# Side-chain edits in a minibinder against a Streptomycetaceae DUF1508 domain-containing protein

Target sequence: MGDVLVGRGRCSAAQVGDGLYGWRLKALNGRVVGVSVPCYRTEEAALTACQALCLEGAVAIAEHARIAHVHQGVGWVWTVSLTAGRPLARSPRAYERYGTCRKSLGSFVALLEEVAA

Starting binder sequence: QEIYYILNVNFGASDEKPEGKEIVKAFKTEEELYKFLEKVKKEAKDKGIKISWFWSRAEVIDDQ

In silico complex, binder last:
Amino acid sequence: MGDVLVGRGRCSAAQVGDGLYGWRLKALNGRVVGVSVPCYRTEEAALTACQALCLEGAVAIAEHARIAHVHQGVGWVWTVSLTAGRPLARSPRAYERYGTCRKSLGSFVALLEEVAA
Amino acid sequence: QEIYYILNVNFGASDEKPEGKEIVKAFKTEEELYKFLEKVKKEAKDKGIKISWFWSRAEVIDDQ
């Protein structure tokens, strides 16, 4: 679990379906600040992907984040795609207000800055 | 290249009260997802329970 993270945030894996895993990035108080978009076949693969994302760093992540009101849900979400059309990370839930979603993204980016320091 | 549609449904949460109960379920098609979602919406409405939901198209990564 608490794999090598530079800093204080940490990655964890969660099952999202039968034989499918995703990662969660958590603040030290356990609050989930971001989750994977792809699925992985093993917990180890999900954790490795989360660690790789942390190593990309906050500046790259902030530059590739988008906030949108989604038609496949109720509300606002943020996503990060380092390669066009390939989302890697998203908000842990949909938010009723744009401002709440923007704050959620801010928390994610702030945690990435902490783990890189 | 395997694709799943991942549905998240939260019961009771809002921007003001972010805690709620969450169900996460994977589907092979959008049609199966929406069939399940409509069932959940109806059950929640009948019980007077607020829900929020969203889904995403997820590629399955075999190697990192």

The site on the target, a DUF1508 domain-containing protein, consists mostly of loops and is rich in arginine. The third strand of the 64-residue binder forms backbone hydrogen bonds with target Gln72 and Val74 at one end and target Cys39 at the other. Acidic binder side chains pair with target Arg41, Arg86, Arg93 and Arg97, while target Val16 and Leu20 offer nonpolar surface.

All structures and effects on binding described here are computed, not measured. Each design is compared with the baseline, meaning the best design up to that point, and every edit is in the binder.

## Pro18→Tyr + Trp53→Asp

Where Pro18→Tyr + Trp53→Asp is introduced, predicted affinity falls steeply, and the starting design remains the baseline. Binder Pro18, in a loop, only grazes target Arg93. Binder Trp53, in the third strand, lies against target Gln72, Gly73 and Val74 and shares a backbone hydrogen bond with Val74. The edited binder cannot be placed reliably, so its contacts are unknown. Replacing a broad aromatic ring with a small, charged residue poorly suited to strands is a plausible cause, but the edits are not separated.

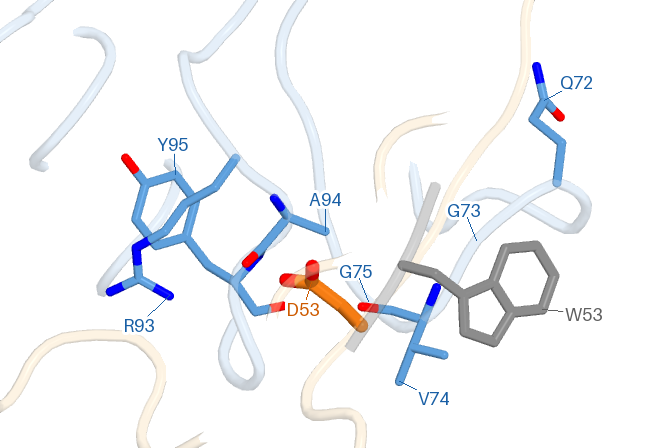
Trp53→Asp is overlaid on the earlier pose, with the old side chain in gray, the new one in orange, and target residues including Gln72, Gly73 and Val74 in blue. In every panel, a dashed line is a polar contact in that particular model; the description keeps to bonds found in a majority of the models.

## Gln64→Tyr

If Gln64→Tyr is made, predicted binding stays about level, and the edit is not kept. Glutamine at the binder's C-terminus has no lasting partner, whereas tyrosine rests against target Tyr40, Ala45, Thr48 and Ala49. The cost of ordering a mobile chain end may offset the added contact.

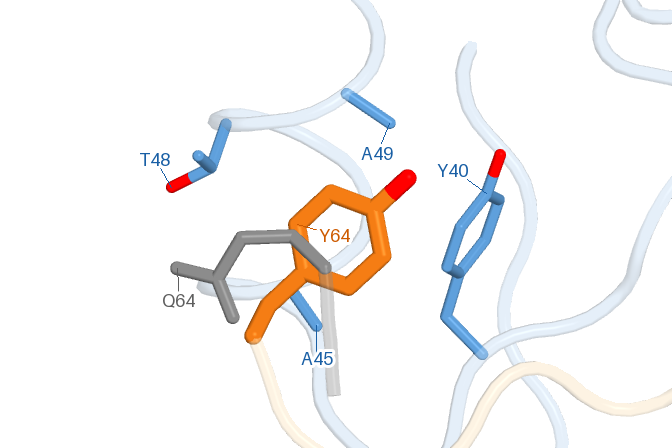
Gln64→Tyr is shown with target Tyr40, Ala45, Thr48 and Ala49.

## Phe54→Tyr

Phe54→Tyr appears roughly neutral for modelled binding and is not adopted. In the third strand, phenylalanine contacts target Gln72 and Arg90. Tyrosine instead lies against target Val77, Arg90, Arg93 and Ala94, and hydrogen-bonds to Arg90 and the Ser91 backbone. Binder Ala13 and Ala26 also reach target Arg93 and Val16, respectively. The new hydrogen bonds may only repay the cost of removing water from the hydroxyl.

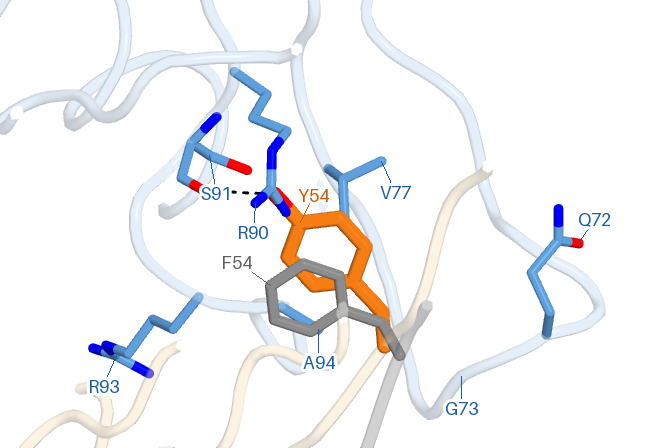
Phe54→Tyr is shown with target residues including Gln72, Val77, Arg90 and Ser91.

## Lys45→Ala

The predicted effect of Lys45→Ala is to leave binding much as it was, so the baseline stands. Neither side chain at this helix position makes a persistent contact with the target, which probably explains why the charge is dispensable.

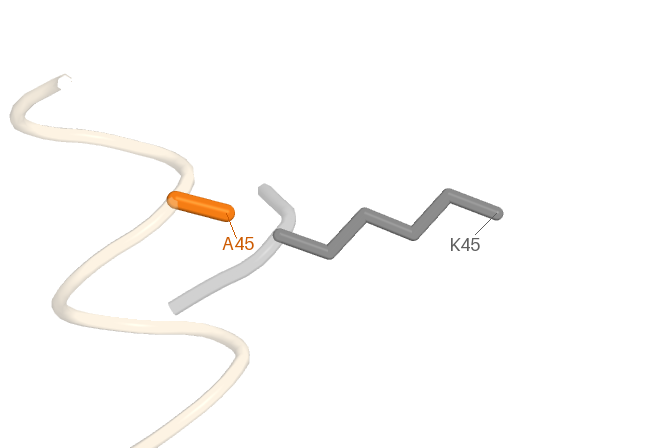
Lys45→Ala is shown with no target residue near enough to draw.

## Tyr4→Arg + Asn10→Asp

Where Tyr4→Arg + Asn10→Asp is introduced, predicted affinity climbs, and this design becomes the baseline. Both positions lie in the first strand. Binder Arg4 preserves the tyrosine's contact with target Leu20 and adds a salt bridge to target Asp18, a pairing that suits its long hydrocarbon stem and charged tip. Binder Asn10 has no stable partner, and its replacement just reaches target Arg93. Elsewhere, binder Glu22 gains a salt bridge to target Arg24, and binder Ala26 meets target Gly17. Better charge matching is a likely explanation, although neither edit is tested alone.

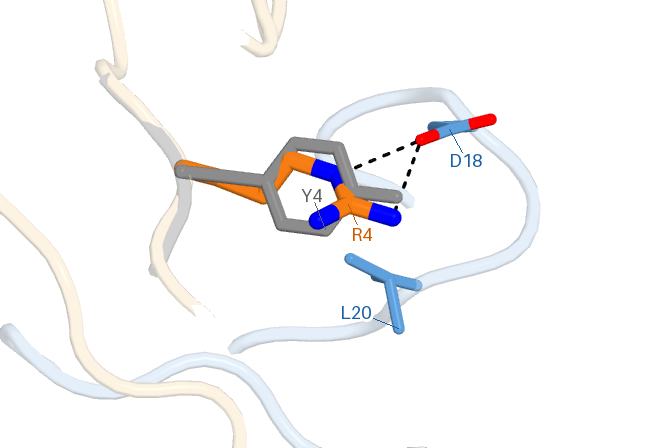
Tyr4→Arg is shown with target Asp18 and Leu20.

## Ser56→Glu

If Ser56→Glu is made, computed binding hardly moves, and serine is retained. This third-strand serine only brushes target Arg90, whereas glutamate lies along it and forms a salt bridge. Binder Phe54 gains contact with target Val70, but binder Val24, Trp53 and Glu59 lose their packing against target Val16, Val74 and Arg86, respectively. These gains and losses may cancel.

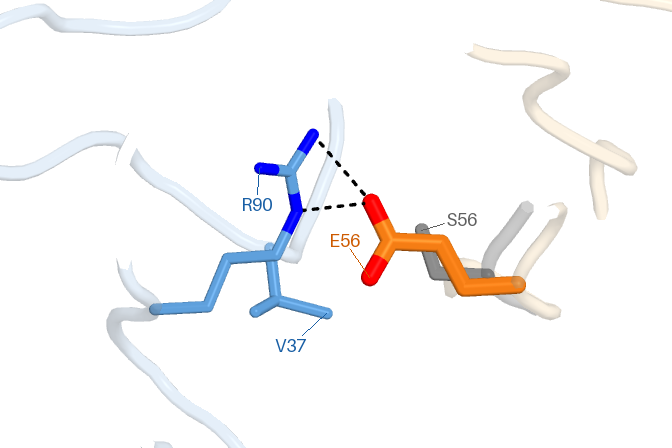
Ser56→Glu is shown with target Val37 and Arg90.

## Asp10→Leu

Asp10→Leu seems neutral for predicted binding and is not carried forward. Leucine settles against target Arg93, which aspartate only skims. A negative charge here therefore appears unnecessary in this baseline. That points toward binder Arg4 as the source of the earlier gain, although leucine's packing could be substituting for an attraction supplied by aspartate.

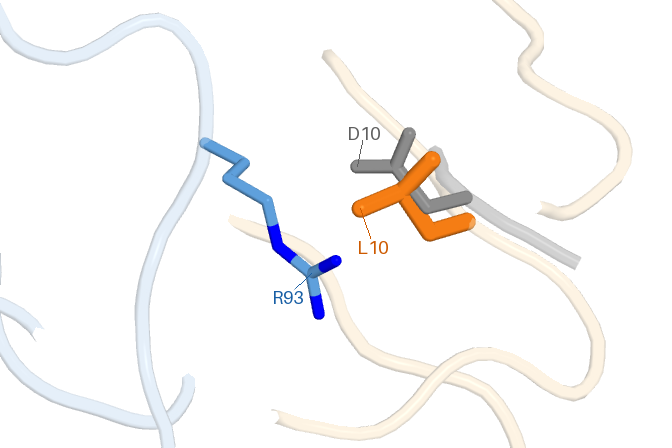
Asp10→Leu is shown with target Arg93.

## Lys28→Ala + Phe54→Tyr

The net effect of Lys28→Ala + Phe54→Tyr is to leave modelled binding about the same, and neither edit is kept. Alanine removes the loop lysine's marginal contact with target Asp18. In this baseline, binder Phe54 contacts target Val77, Arg90, Arg93 and Ala94; tyrosine keeps Val77 and Arg90 but trades the others for Val70, Gln72 and Gly73. Binder Ile6 gains target Val16, while binder Glu59 loses packing against target Arg86. As before, this surface seems to accept either ring.

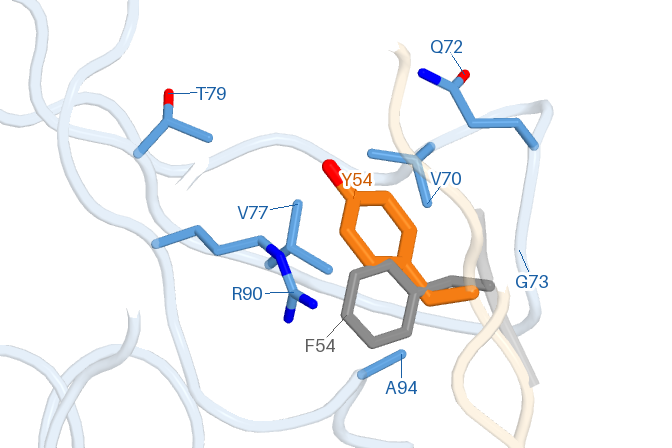
Phe54→Tyr is shown with target residues including Val70, Gln72, Gly73, Val77 and Arg90.

## Lys50→Phe

Where Lys50→Phe is made, predicted affinity is essentially preserved, and the baseline is unchanged. The loop lysine forms a salt bridge with target Glu96, which phenylalanine scarcely reaches. The bridge apparently contributes little, as is common for charge pairs that compete with water.

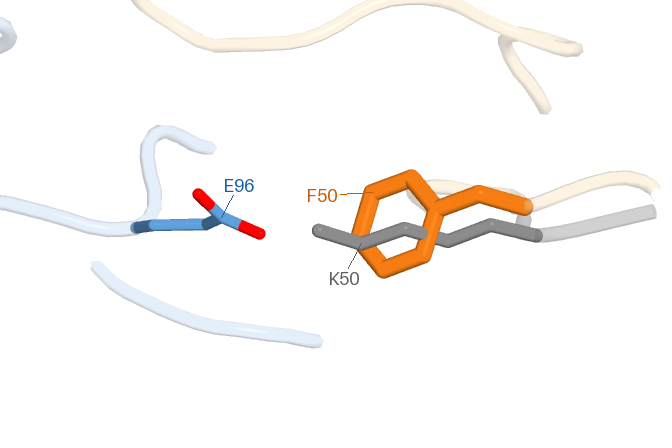
Lys50→Phe is shown with target Glu96.

## Glu2→Tyr + Glu59→Ala

If Glu2→Tyr + Glu59→Ala is introduced, predicted binding goes down, and both glutamates are retained. Binder Glu2, in the N-terminal loop, forms a salt bridge with target Arg41, whereas tyrosine makes only glancing contact. In the third strand, binder Ala59 keeps the backbone hydrogen bond to target Cys39 but gives up the glutamate's salt bridge and packing with target Arg86. Binder Ala26 also loses target Gly17. Removing acidic partners from these arginines probably explains the decline, though each edit's share is unknown.

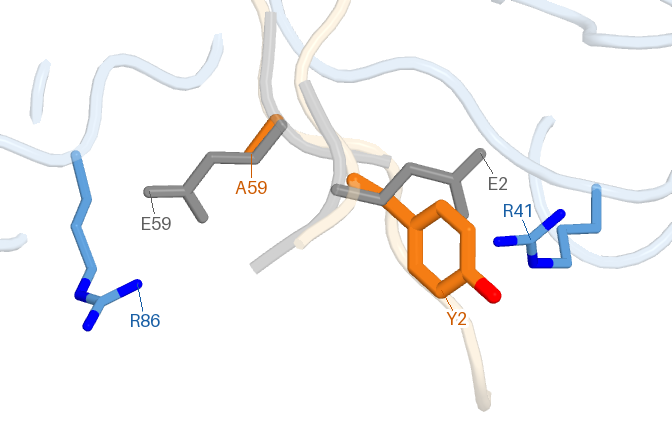
Glu2→Tyr + Glu59→Ala is shown with target Arg41 and Arg86.

## Ser56→Phe

Ser56→Phe appears to hurt predicted binding severely and is discarded. Serine sits at the fringe of target Arg90, and with phenylalanine no dependable arrangement of the complex emerges. Since the longer glutamate is tolerated in the same baseline, the difficulty may be fitting a rigid, bulky ring beside the strand's backbone pairing.

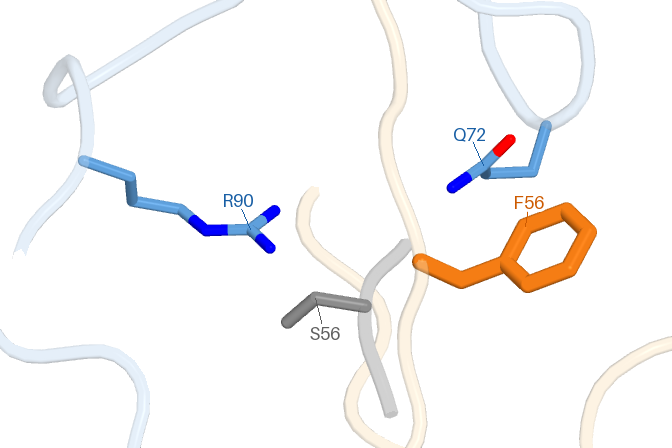
Ser56→Phe is overlaid on the earlier pose beside target Gln72 and Arg90.

## Glu22→Met

The effect of Glu22→Met is to boost predicted binding, and this design becomes the baseline. In the second strand, glutamate forms a salt bridge with target Arg24; methionine instead nestles against both Arg24 and Val32. A flexible nonpolar chain plausibly suits the arginine's stem and the valine, and it sheds water more easily than a carboxylate.

Shifts elsewhere may contribute. Binder Arg4 reaches target Cys39, binder Asp10 forms a salt bridge with target Arg93, and binder Ala26 moves from target Gly17 to Val16, although binder Glu59 loses packing against target Arg86.

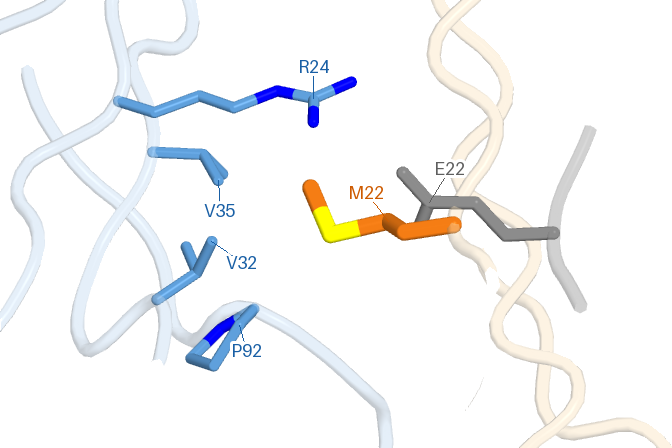
Glu22→Met is shown with target Arg24, Val32, Val35 and Pro92.

## Glu19→Asp + Asp46→Glu

Where Glu19→Asp + Asp46→Glu is introduced, computed affinity holds roughly steady, and the edits are not kept. Binder position 19 is in a loop and position 46 in the helix. Both keep their charge and neither engages the target consistently before or after, in keeping with the outcome.

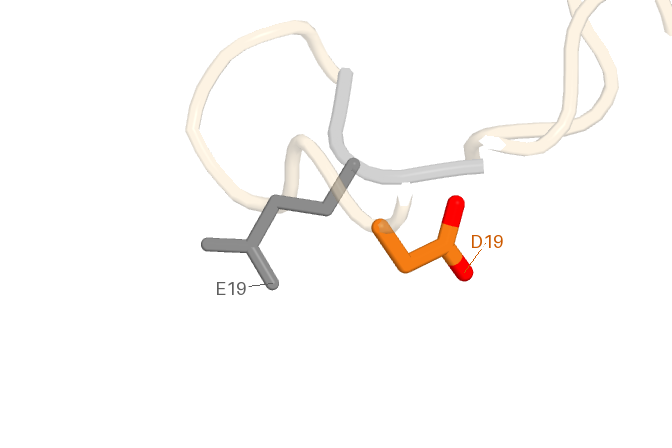
Glu19→Asp is shown with no target residue near enough to draw.

## Glu16→Met

If Glu16→Met is made, binding is expected to stay about the same, and the baseline stands. The loop glutamate's salt bridge to target Arg97 disappears, and methionine finds no regular partner. Neighbouring binder Asp15 gains a salt bridge to target Arg93 while losing contact with target Tyr95, so the loop may compensate by rearranging.

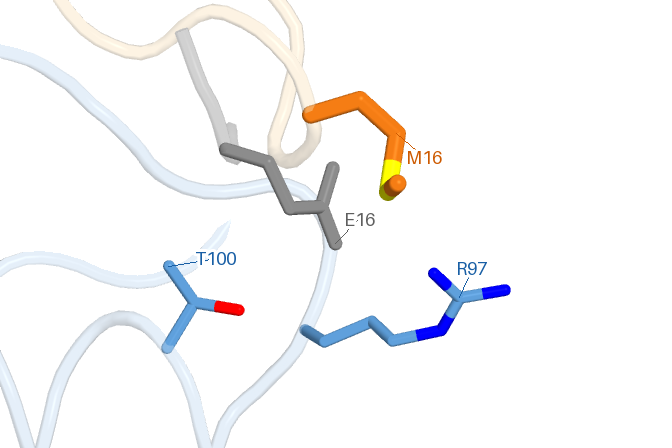
Glu16→Met is shown with target Arg97 and Thr100.

## Glu16→Asp + Ser56→Glu

Glu16→Asp + Ser56→Glu seems to weaken modelled binding and is not adopted. Binder Asp16 preserves the salt bridge to target Arg97. Binder Ser56, which hydrogen-bonds to target Arg90 in this baseline, gives way to a glutamate that forms a salt bridge there. Binder Asn8 and Asp15 gain hydrogen bonds to target Arg90 and Glu96, respectively, and binder Phe54 reaches target Val70.

However, binder Met22 separates from target Arg24 and Val32, and binder Asp10 loses packing against target Arg93. These losses may outweigh the polar gains. Because Ser56→Glu alone is neutral in an earlier baseline, the decline could reflect Glu16→Asp, the combination or the changed background.

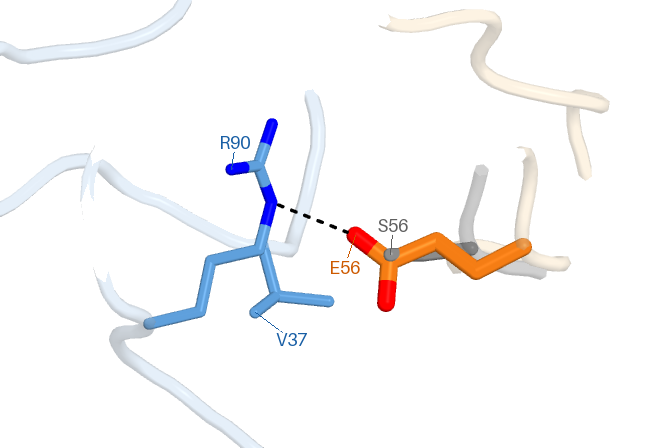
Ser56→Glu is shown with target Val37 and Arg90.

## Ile6→Leu

The predicted effect of Ile6→Leu is to leave binding largely as it was, so isoleucine stays. This first-strand side chain shifts from target Cys39 to Val16 and Val37, and binder Glu59 regains packing against target Arg86. The alternative nonpolar contacts seem to serve about equally well.

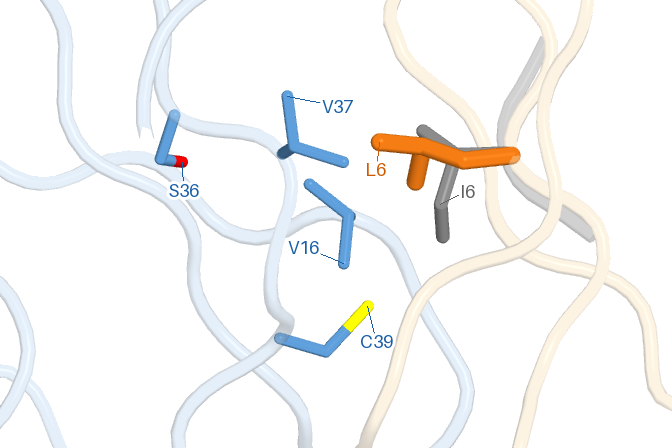
Ile6→Leu is shown with target Val16, Ser36, Val37 and Cys39.

## Final design: Tyr4→Arg + Asn10→Asp + Glu22→Met

The best design overall carries these three edits. It is predicted to bind far better than the starting design, and its interface is modelled with confidence.

Final binder sequence: QEIRYILNVDFGASDEKPEGKMIVKAFKTEEELYKFLEKVKKEAKDKGIKISWFWSRAEVIDDQ

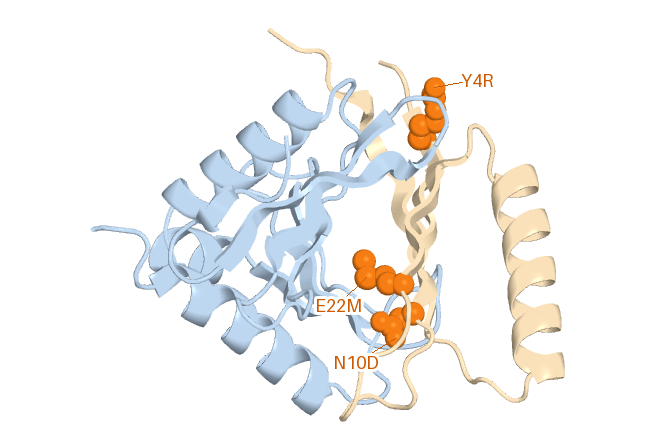
The final complex is shown with the target in pale blue, the binder in pale orange, and binder Arg4, Asp10 and Met22 as orange spheres.

## What the predictions favor

The predictions favor a binder whose third strand pairs with the target backbone: Trp53 and Trp55 with target Val74 and Gln72, and Glu59 and Ile61 with target Cys39. Along this strand, position 54 accepts phenylalanine or tyrosine, and a small polar serine suits position 56, beside target Arg90.

Around that strand, the favored design presents acids at positions 2 and 62 to target Arg41, and at position 59 to target Arg86. Arginine at position 4 matches target Asp18 and Leu20, with aspartate or leucine at position 10 facing target Arg93. Position 6 takes either isoleucine or leucine. At position 22, methionine against target Arg24 and Val32 is preferred to glutamate, so not every target arginine calls for an acid.

The changes to avoid are a bulky ring at position 56 and three paired edits whose members are not tested apart in the same baseline: Pro18→Tyr + Trp53→Asp, Glu2→Tyr + Glu59→Ala, and Glu16→Asp + Ser56→Glu. The salt bridges from binder positions 16 and 50 appear individually dispensable, and neither added contact at the C-terminus nor the edits away from the interface improve predicted binding.